User: The target is a Strongyloidea protein containing a tetratricopeptide repeat protein 21A/21B C-terminal ARM domain, possibly shown here only in part.

Target sequence: MGVKDLTIFQSSIKAFEFLGYLREREQKFNDAAANYDDAWKLSRMRNPSIGYKLAYNLLKCKRLFDCIEVCHHVLKLYPTYPKIKKEIMDKARLSIRS

Starting 92-residue minibinder: PSLRERRQLKVIRKIKKFLAKAARQLKEILRKATDPELANLTRMTIKIANQASDHMTKVGLNYSEDELKKILQTLKDIFTQKIKDQEKELAK

Backbone model:
């Protein structure tokens, strides 16, 4: 992949992330998750901020196993990433057990 | 509408006008694209522009005037760069 391909991916990442934000503001959490998922995969699952936003929206639309998987992936690369364990992953685990 | 709502609507109209212009430019790129990957990326970008415009129609008044101005600048930064990138790819 040349420099042009990387640039196209970067601008697409930002566009999907922004649309995810707009859908989140509409409280359409499944739609937001779909857009953040596109941004997440384009970032090669290495951007923890996008991973957090994806996991949050997966939690809100009750896609709990997907939420936990994303949280694990973020924490594998960034073990101390703020808030994702307590505010997202633990809540998803409790929702599964209830 | 109130004076506050008129100011918000003015910025919302600027956002929608910019997105319409961006979509027209992207449609021209799409018309010329022979590479299926570039065509698909361009269609996705047009869809994003249309969805952002629809968002502003539905809930734009929920943002302050200042927030709307920041959204306009963010959209300009995103779409100007994407159009530049896709025109560069088209030229190959």
């Amino acid at each position: 992949m040349g420099v042009k391909d990387l640039t196209i991916f970067q601008s697409s990442i930002k566009a999907f992330e922004f649309l995810g934000y707009l859908r989140e503001r509409e409280q359409k959490f499944n739609d937001a998750a779909a857009n953040y998922d596109d941004a997440w995969k384009l970032s090669r699952m290495r951007n923890p901020s996008i991973g957090y936003k994806l996991a949050y929206n997966l939690l809100k639309c009750k896609r709990l196993f997907d939420c936990i998987e994303v949280c694990h992936h973020v924490l594998k690369l960034y073990p101390t990433y703020p808030k994702i364990k307590k505010e997202i992953m633990d809540k998803a685990r409790l929702s599964i057990r209830s | 509408p109130s004076l506050r709502e008129r100011r918000q609507l003015k910025v919302i109209r600027k956002i929608k006008k910019f997105l319409a212009k961006a979509a027209r430019q992207l449609k021209e790129i799409l018309r010329k694209a022979t590479d299926p990957e570039l065509a698909n990326l361009t269609r996705m970008t047009i869809k994003i522009a249309n969805q952002a415009s629809d968002h502003m129609t539905k809930v734009g008044l929920n943002y302050s005037e200042d927030e709307l101005k920041k959204i306009l600048q963010t959209l300009k930064d995103i779409f100007t760069q994407k159009i530049k990138d896709q025109e560069k790819e088209l030229a190959k």

Where does the binder sit?

Reply: Its second and third helices lie on a mostly helical site. The target offers hydrophobic Ile8, Phe16, Phe18, Leu19 and Leu22, with polar Ser11, Ser12, Arg25 and Glu26 alongside. All structures and binding effects here come from computed models, not measurements.

User: Binder Gln51 packs on target Leu19, Ala52 grazes Leu22, and Tyr63 rests on Arg25. Does Gln51Glu/Ala52Phe/Tyr63Arg improve binding?

Reply: No, predicted binding is far worse, with no reliable pose. Arginine might repel target Arg25, but the mutations' effects cannot be separated.

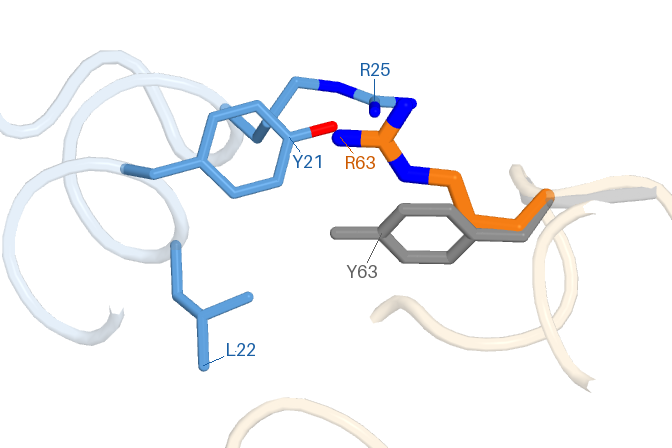
Tyr63Arg overlaid on the earlier pose near target Tyr21, Leu22 and Arg25, with the old side chain gray, the new orange and target residues blue. Dashes in these pictures mark polar contacts in a single prediction; some don't hold up in repeat predictions, and the text doesn't count them.

User: Binder Met44 contacts target Phe16, His55 packs on Leu22 and hydrogen-bonds to Glu26, and Asn62 brushes Arg25. Is Met44Leu/His55Tyr/Asn62Tyr better, worse or the same?

Reply: Far worse, by prediction. The pose is uncertain, leaving the cause open.

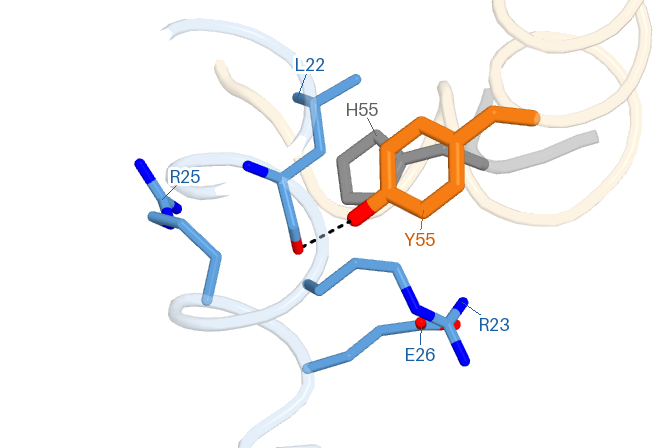
His55Tyr near target Leu22, Arg23, Arg25 and Glu26.

User: Binder Leu75 packs on target Phe18. Does Leu75Glu favour binding or disfavour it?

Reply: It strongly disfavours it in the model, and no dependable pose emerges. Burying a carboxylate against an aromatic ring probably costs hydration and hydrophobic packing.

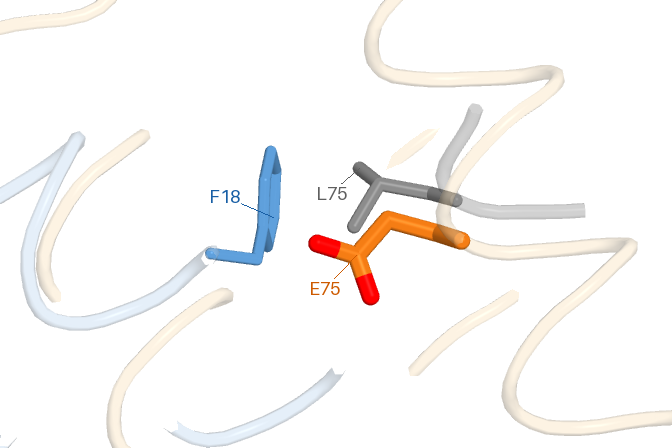
Leu75Glu beside target Phe18.

User: His55Phe/Lys58Arg/Leu75Met changes the contacts with target Leu22, Glu26 and Phe18, plus a lysine with no steady partner. Stronger or weaker?

Reply: Much weaker, as predicted. With no trustworthy pose, no single mutation can be blamed.

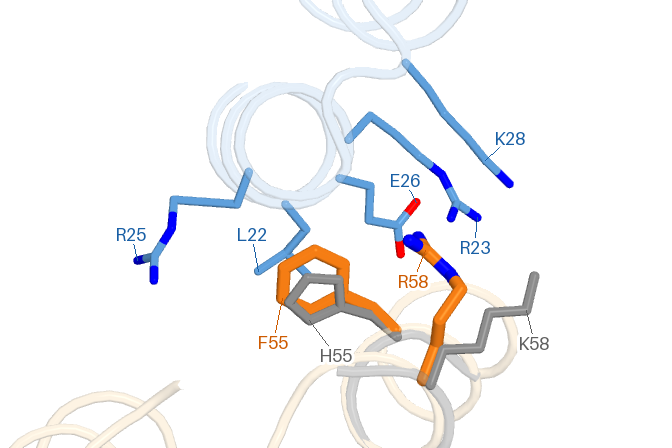
His55Phe and Lys58Arg overlaid on the earlier pose near target Leu22, Arg23, Glu26 and Lys28.

User: Binder Leu41 packs on target Ile8. Is Leu41Phe/His55Asn/Leu75Asp, which also replaces those Leu22, Glu26 and Phe18 contacts, going to bind worse?

Reply: Yes, far worse is the prediction, without a settled pose. Another acid facing target Phe18 is a plausible contributor.

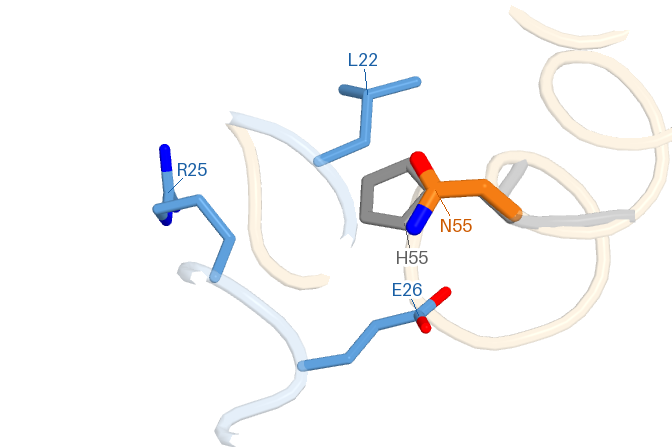
His55Asn overlaid on the earlier pose near target Leu22, Arg25 and Glu26.

User: How does His55Ile alone affect affinity, given the histidine's hydrogen bond to target Glu26?

Reply: It has no discernible predicted effect, so the start remains the running best. Isoleucine packs on target Leu22, Arg23 and Glu26, while binder Val59 meets Glu26 and binder Glu67 pairs with Arg25. These contacts may offset the lost hydrogen bond.

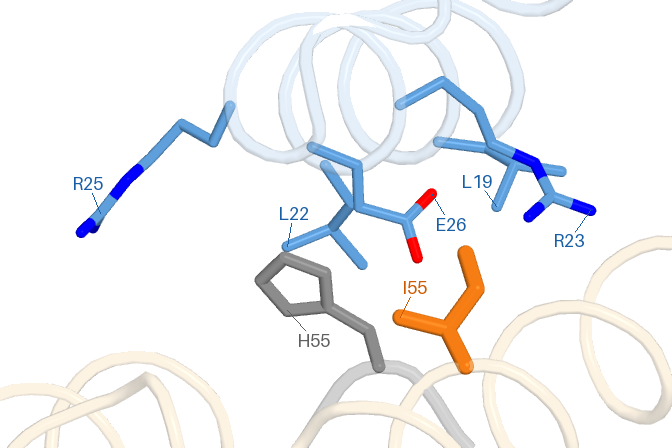
His55Ile among target Leu19, Leu22, Arg23 and Glu26.

User: Does Gln51Glu alone, at the contact with target Leu19, improve binding?

Reply: No, it is predicted to bind worse, with no clear pose. Glutamate keeps glutamine's shape but adds charge and loses the amide donor, which may suit this partly hydrophobic spot poorly.

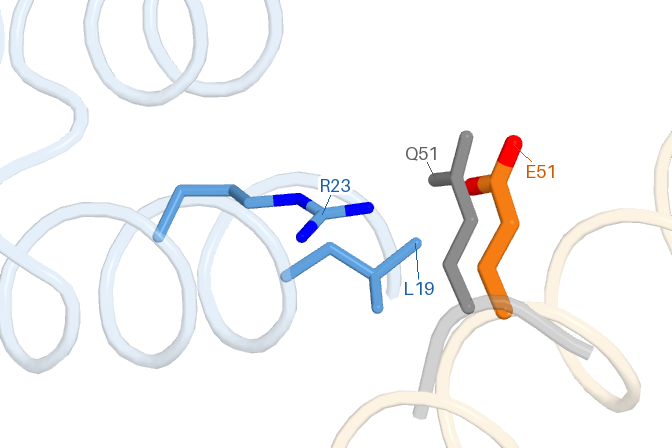
Gln51Glu near target Leu19 and Arg23.

User: Binder Ile78 packs on target Lys14, Ala15 and Phe18. How does His55Ser/Lys58Glu/Ile78Tyr, also changing the Glu26-bonded histidine and unpartnered lysine, compare with the running best?

Reply: Worse in the model, and its placement is unresolved. Tyrosine might crowd the target helix, or serine leave a gap.

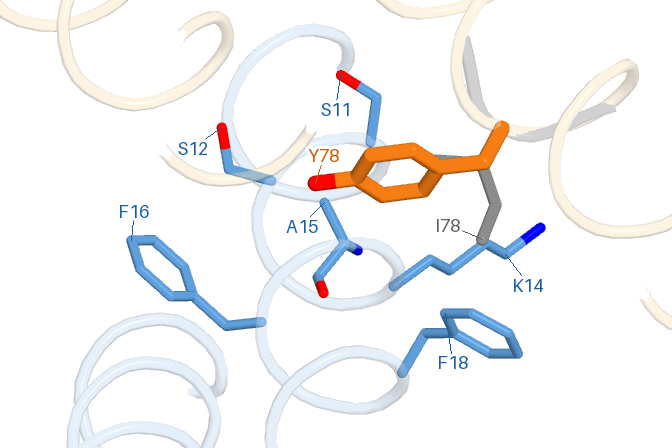
Ile78Tyr overlaid on the earlier pose near target Lys14, Ala15 and Phe18.

User: Binder Asn62 and Gln81 only graze target Arg25 and Thr7, and Lys88 has no regular contact. Does Asn62Tyr/Gln81Glu/Lys88Ser favour binding?

Reply: The predictions show little change, so it is not kept. Glu81 packs on target Ser11 and forms a salt bridge with Lys14, while the other two find no partner. An exposed ion pair may add little because water competes.

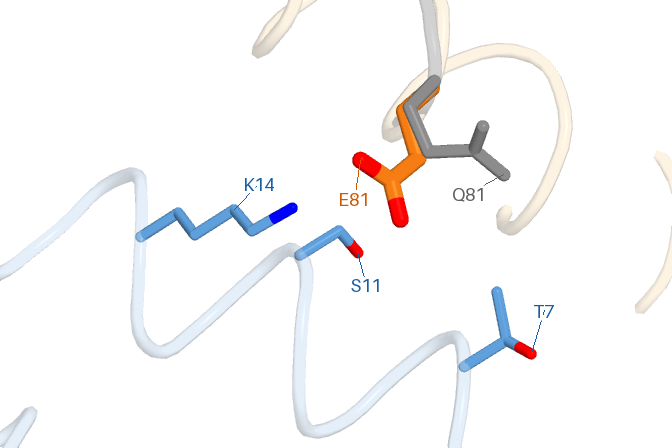
Gln81Glu near target Thr7, Ser11 and Lys14.

User: Binder Glu89 touches target Ile8 near the like-charged Asp5. With the Leu19 and Phe18 contacts changed too, is Gln51Met/Leu75Lys/Glu89Asp stronger or weaker?

Reply: Far weaker, as modelled, with no credible pose. Charge beside target Phe18 is again suspect, this time positive.

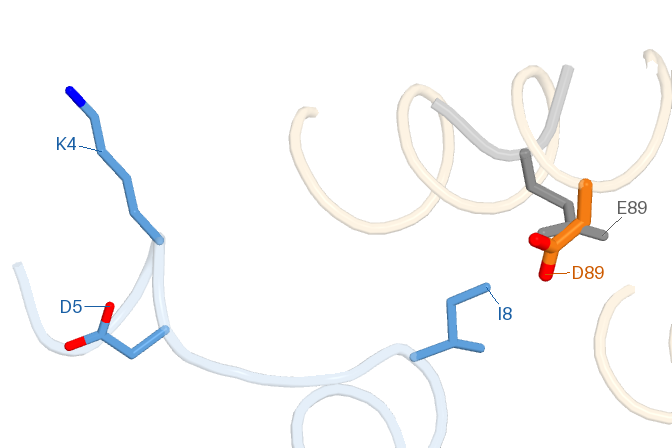
Glu89Asp near target Lys4, Asp5 and Ile8.

User: Binder Ile48 packs on target Ala15, Phe16 and Leu19, Asp85 touches Thr7 and hydrogen-bonds to Ser11, and Lys92 is free. Will Ile48Tyr/Asp85Thr/Lys92Trp bind worse?

Reply: Yes, predicted binding falls and the pose is uncertain. Tyrosine may be too bulky at position 48, though it is not tested alone.

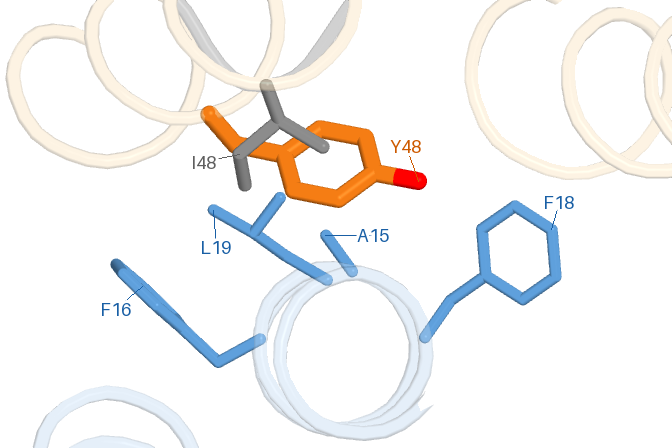
Ile48Tyr near target Ala15, Phe16 and Leu19.

User: Evaluate Leu41Asn/His55Lys/Asp85Gln, which alters contacts with target Ile8, Leu22, Glu26, Thr7 and Ser11.

Reply: Predicted affinity decreases sharply, with no reliable pose. Asparagine probably covers target Ile8 poorly, and lysine may clash in charge with the nearby target arginines.

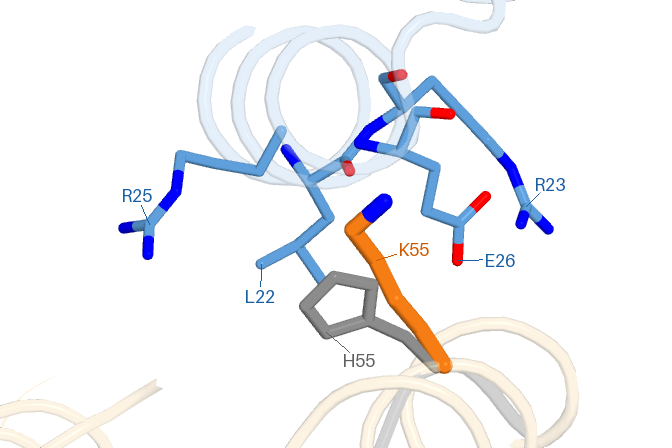
His55Lys overlaid on the earlier pose near target Leu22, Arg23, Arg25 and Glu26.

User: Binder Val59 hardly reaches target Glu26. Does Val59Tyr improve binding?

Reply: Yes, predicted binding rises greatly, making this the running best. Tyrosine packs on target Glu26, and binder Gln51 gains a hydrogen bond to Arg23. The longer aromatic side chain probably fills space that valine leaves open.

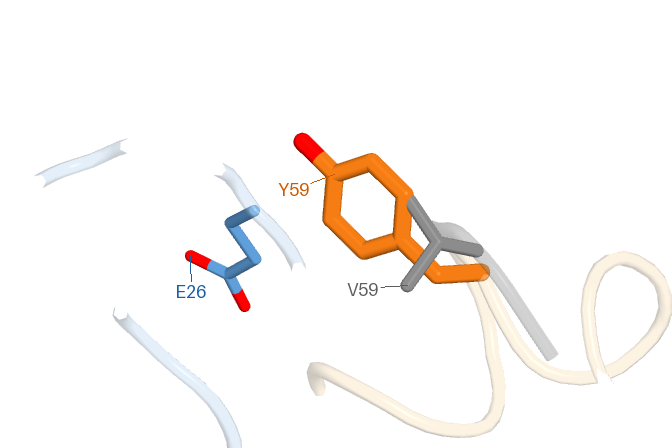
Val59Tyr beside target Glu26.

User: In this design, binder Glu37 skims target Met1, Lys4 and Phe9, Asp85 packs on Thr7 and Ile8, and Gln86 on Ile8. Is Glu37Lys/Asp85Glu/Gln86Leu better, worse or the same?

Reply: About the same by prediction, so it is set aside. Glu85 hydrogen-bonds to target Ser11, while Lys37 and Leu86 make no lasting contact. Binder Tyr63 gains target Tyr21, and binder Ile48 loses Phe16. Gains and losses may cancel.

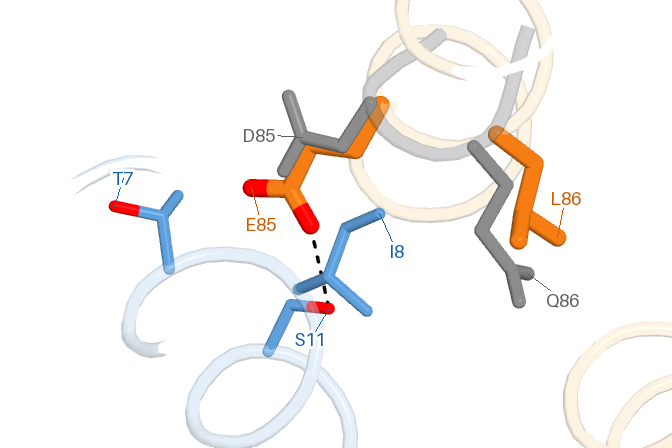
Asp85Glu and Gln86Leu near target Thr7, Ile8 and Ser11.

User: Binder Thr45 has no steady partner, Ile48 contacts target Ala15, Phe16 and Leu19, and His55 contacts Leu22 and Glu26. Does Thr45Ser/Ile48Ala/His55Phe favour binding?

Reply: It strongly favours it in the model and becomes the running best. Phe55 packs on target Leu22, Arg23 and Glu26, Ala48 keeps Phe16, and Ser45 brushes Ser12. Binder Met44 gains target Asp38 and Leu42, and binder Lys47 gains Phe16. Smaller side chains may let the helix settle closer. His55Phe also appears in an earlier, much weaker prediction, so credit belongs to the combination.

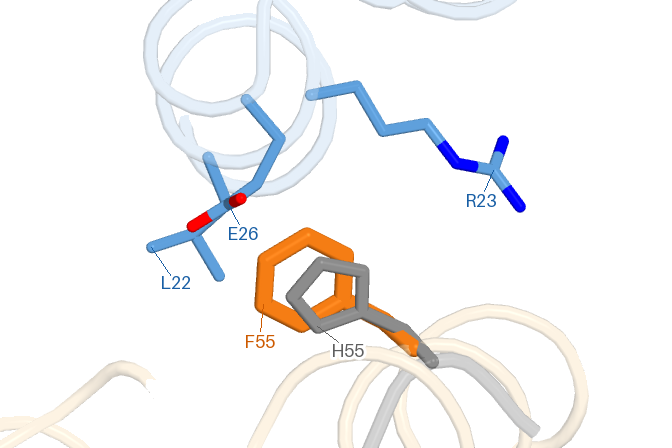
His55Phe near target Leu22, Arg23 and Glu26, with the old binder overlaid on the new pose.

User: Binder Ala48 touches target Phe16, Leu75 touches Phe18, and Lys82 hydrogen-bonds to Ser12 and the Ser11 backbone. Is Ala48Ser/Leu75Tyr/Lys82Trp stronger or weaker?

Reply: Weaker, the model says. Trp82 spreads over target Ser11, Ser12, Ala15 and Phe16, still bonding to Ser12, and Tyr75 covers Phe18 and Leu19. Binder Asp85 regains target Thr7 and Ser11, but Ser48 only skims Phe16 and Leu19, and binder Lys47 loses Phe16. The large rings may prop the second helix away.

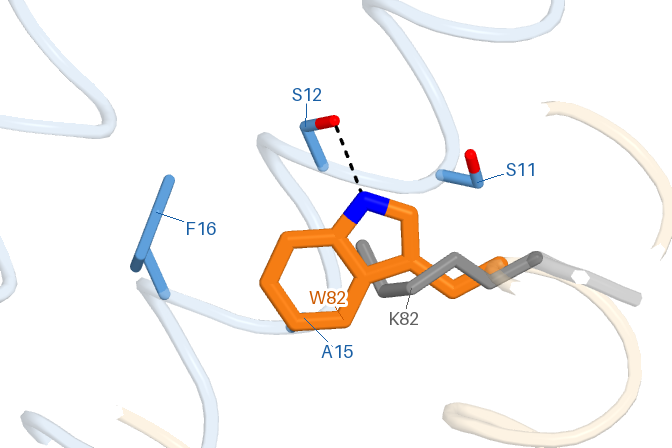
Lys82Trp against target Ser11, Ser12, Ala15 and Phe16.

User: Binder Gln51 now packs on target Leu19 and Arg23 and hydrogen-bonds to Asn35, Phe55 covers Leu22, Arg23 and Glu26, and Gln81 is free. Will Gln51Phe/Phe55Glu/Gln81Asn bind worse?

Reply: Yes, far worse by prediction, with no convincing pose. Phe51 cannot keep that hydrogen bond, and Glu55 may repel target Glu26.

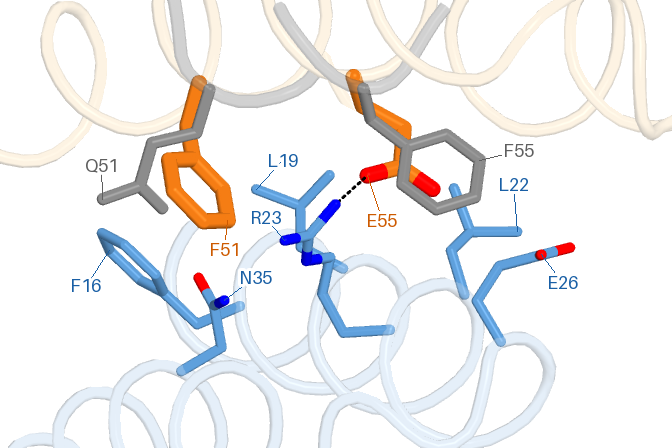
Gln51Phe and Phe55Glu near target Leu19, Leu22, Arg23, Glu26 and Asn35.

User: Evaluate Gln51Met/Ile78Leu/Lys82Arg, which changes that glutamine, the isoleucine on target Lys14, Ala15 and Phe18, and the lysine on Ser11 and Ser12.

Reply: Predicted affinity drops steeply, and the pose is unresolved. Methionine lacks the amide that bonds to target Asn35, but the other mutations could also matter.

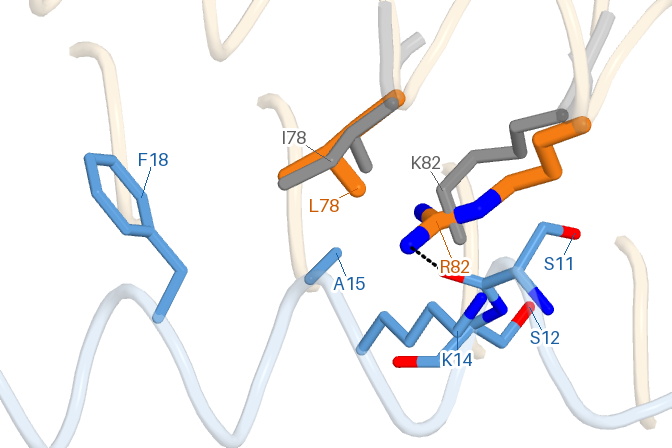
Lys82Arg and Ile78Leu near target Ser11, Ser12, Lys14, Ala15 and Phe18.

User: Binder Ala20 and Lys58 have no steady target contacts, while Lys82 bonds to target Ser11 and Ser12. Does Ala20Ser/Lys58Glu/Lys82Gly improve binding?

Reply: Yes, predicted binding goes up, and the variant is kept. Glu58 forms a salt bridge with target Arg23, the backbones of Gly82 and binder Ile78 hydrogen-bond to Ser11, and Ser20 stays off the interface. Binder Tyr63 gains target Leu22, while Ile78 leaves Phe18 and Gln51 leaves Leu19 and Arg23. Charge pairing and a closer approach may both help, though neither is isolated, and Lys58Glu also occurs in an earlier unfavourable variant.

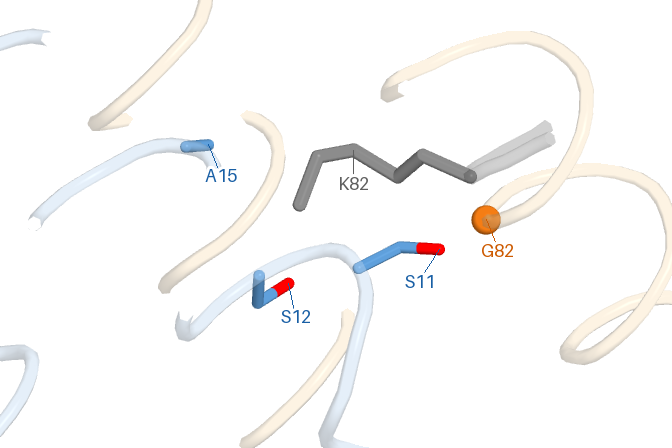
Lys82Gly near target Ser11, Ser12 and Ala15.

User: Which design is best overall?

Reply: This last one, carrying Ala20Ser/Thr45Ser/Ile48Ala/His55Phe/Lys58Glu/Val59Tyr/Lys82Gly. It is predicted to bind far better than the start, with a confidently modelled interface.

Final sequence: PSLRERRQLKVIRKIKKFLSKAARQLKEILRKATDPELANLTRMSIKAANQASDFMTEYGLNYSEDELKKILQTLKDIFTQGIKDQEKELAK

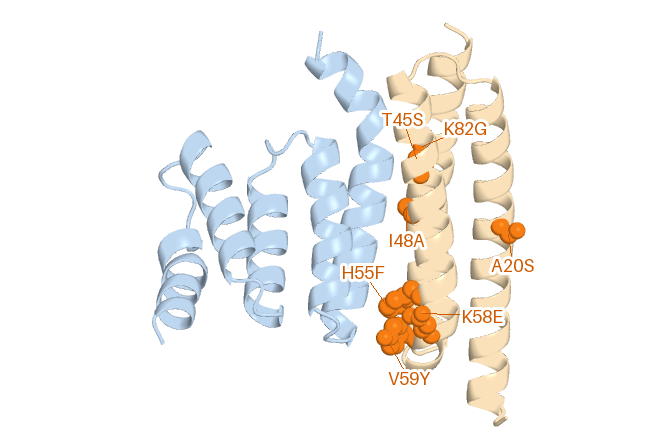
The final complex, with the target pale blue, the binder pale orange and side chains that differ from the start as orange spheres.

User: What does this target want from a binder?

Reply: The predictions favour hydrophobic cover: binder Leu41 on target Ile8 and Phe9, Met44 and Ala48 on Phe16, and Ile71, Thr74 and Leu75 on Phe18. They favour aromatics at binder positions 55, 59 and 63 around target Leu22 and Glu26, with Tyr59 the only gain traced to one mutation.

In combination, they favour small residues at binder positions 45, 48 and 82, near target Ser12, Phe16 and Ser11. Polar partners complete the interface: binder Gln51 with target Asn35, Lys47 with Asp38, and Glu37, Glu58 and Glu67 with Arg44, Arg23 and Arg25, respectively.

The clearest things to avoid are acids at binder positions 51 and 75, each unfavourable alone. Every variant replacing Gln51 or Leu75 fares worse in the predictions, as do those with charge at 55 or added bulk at 48 or 82, though most of that evidence comes from combined mutations.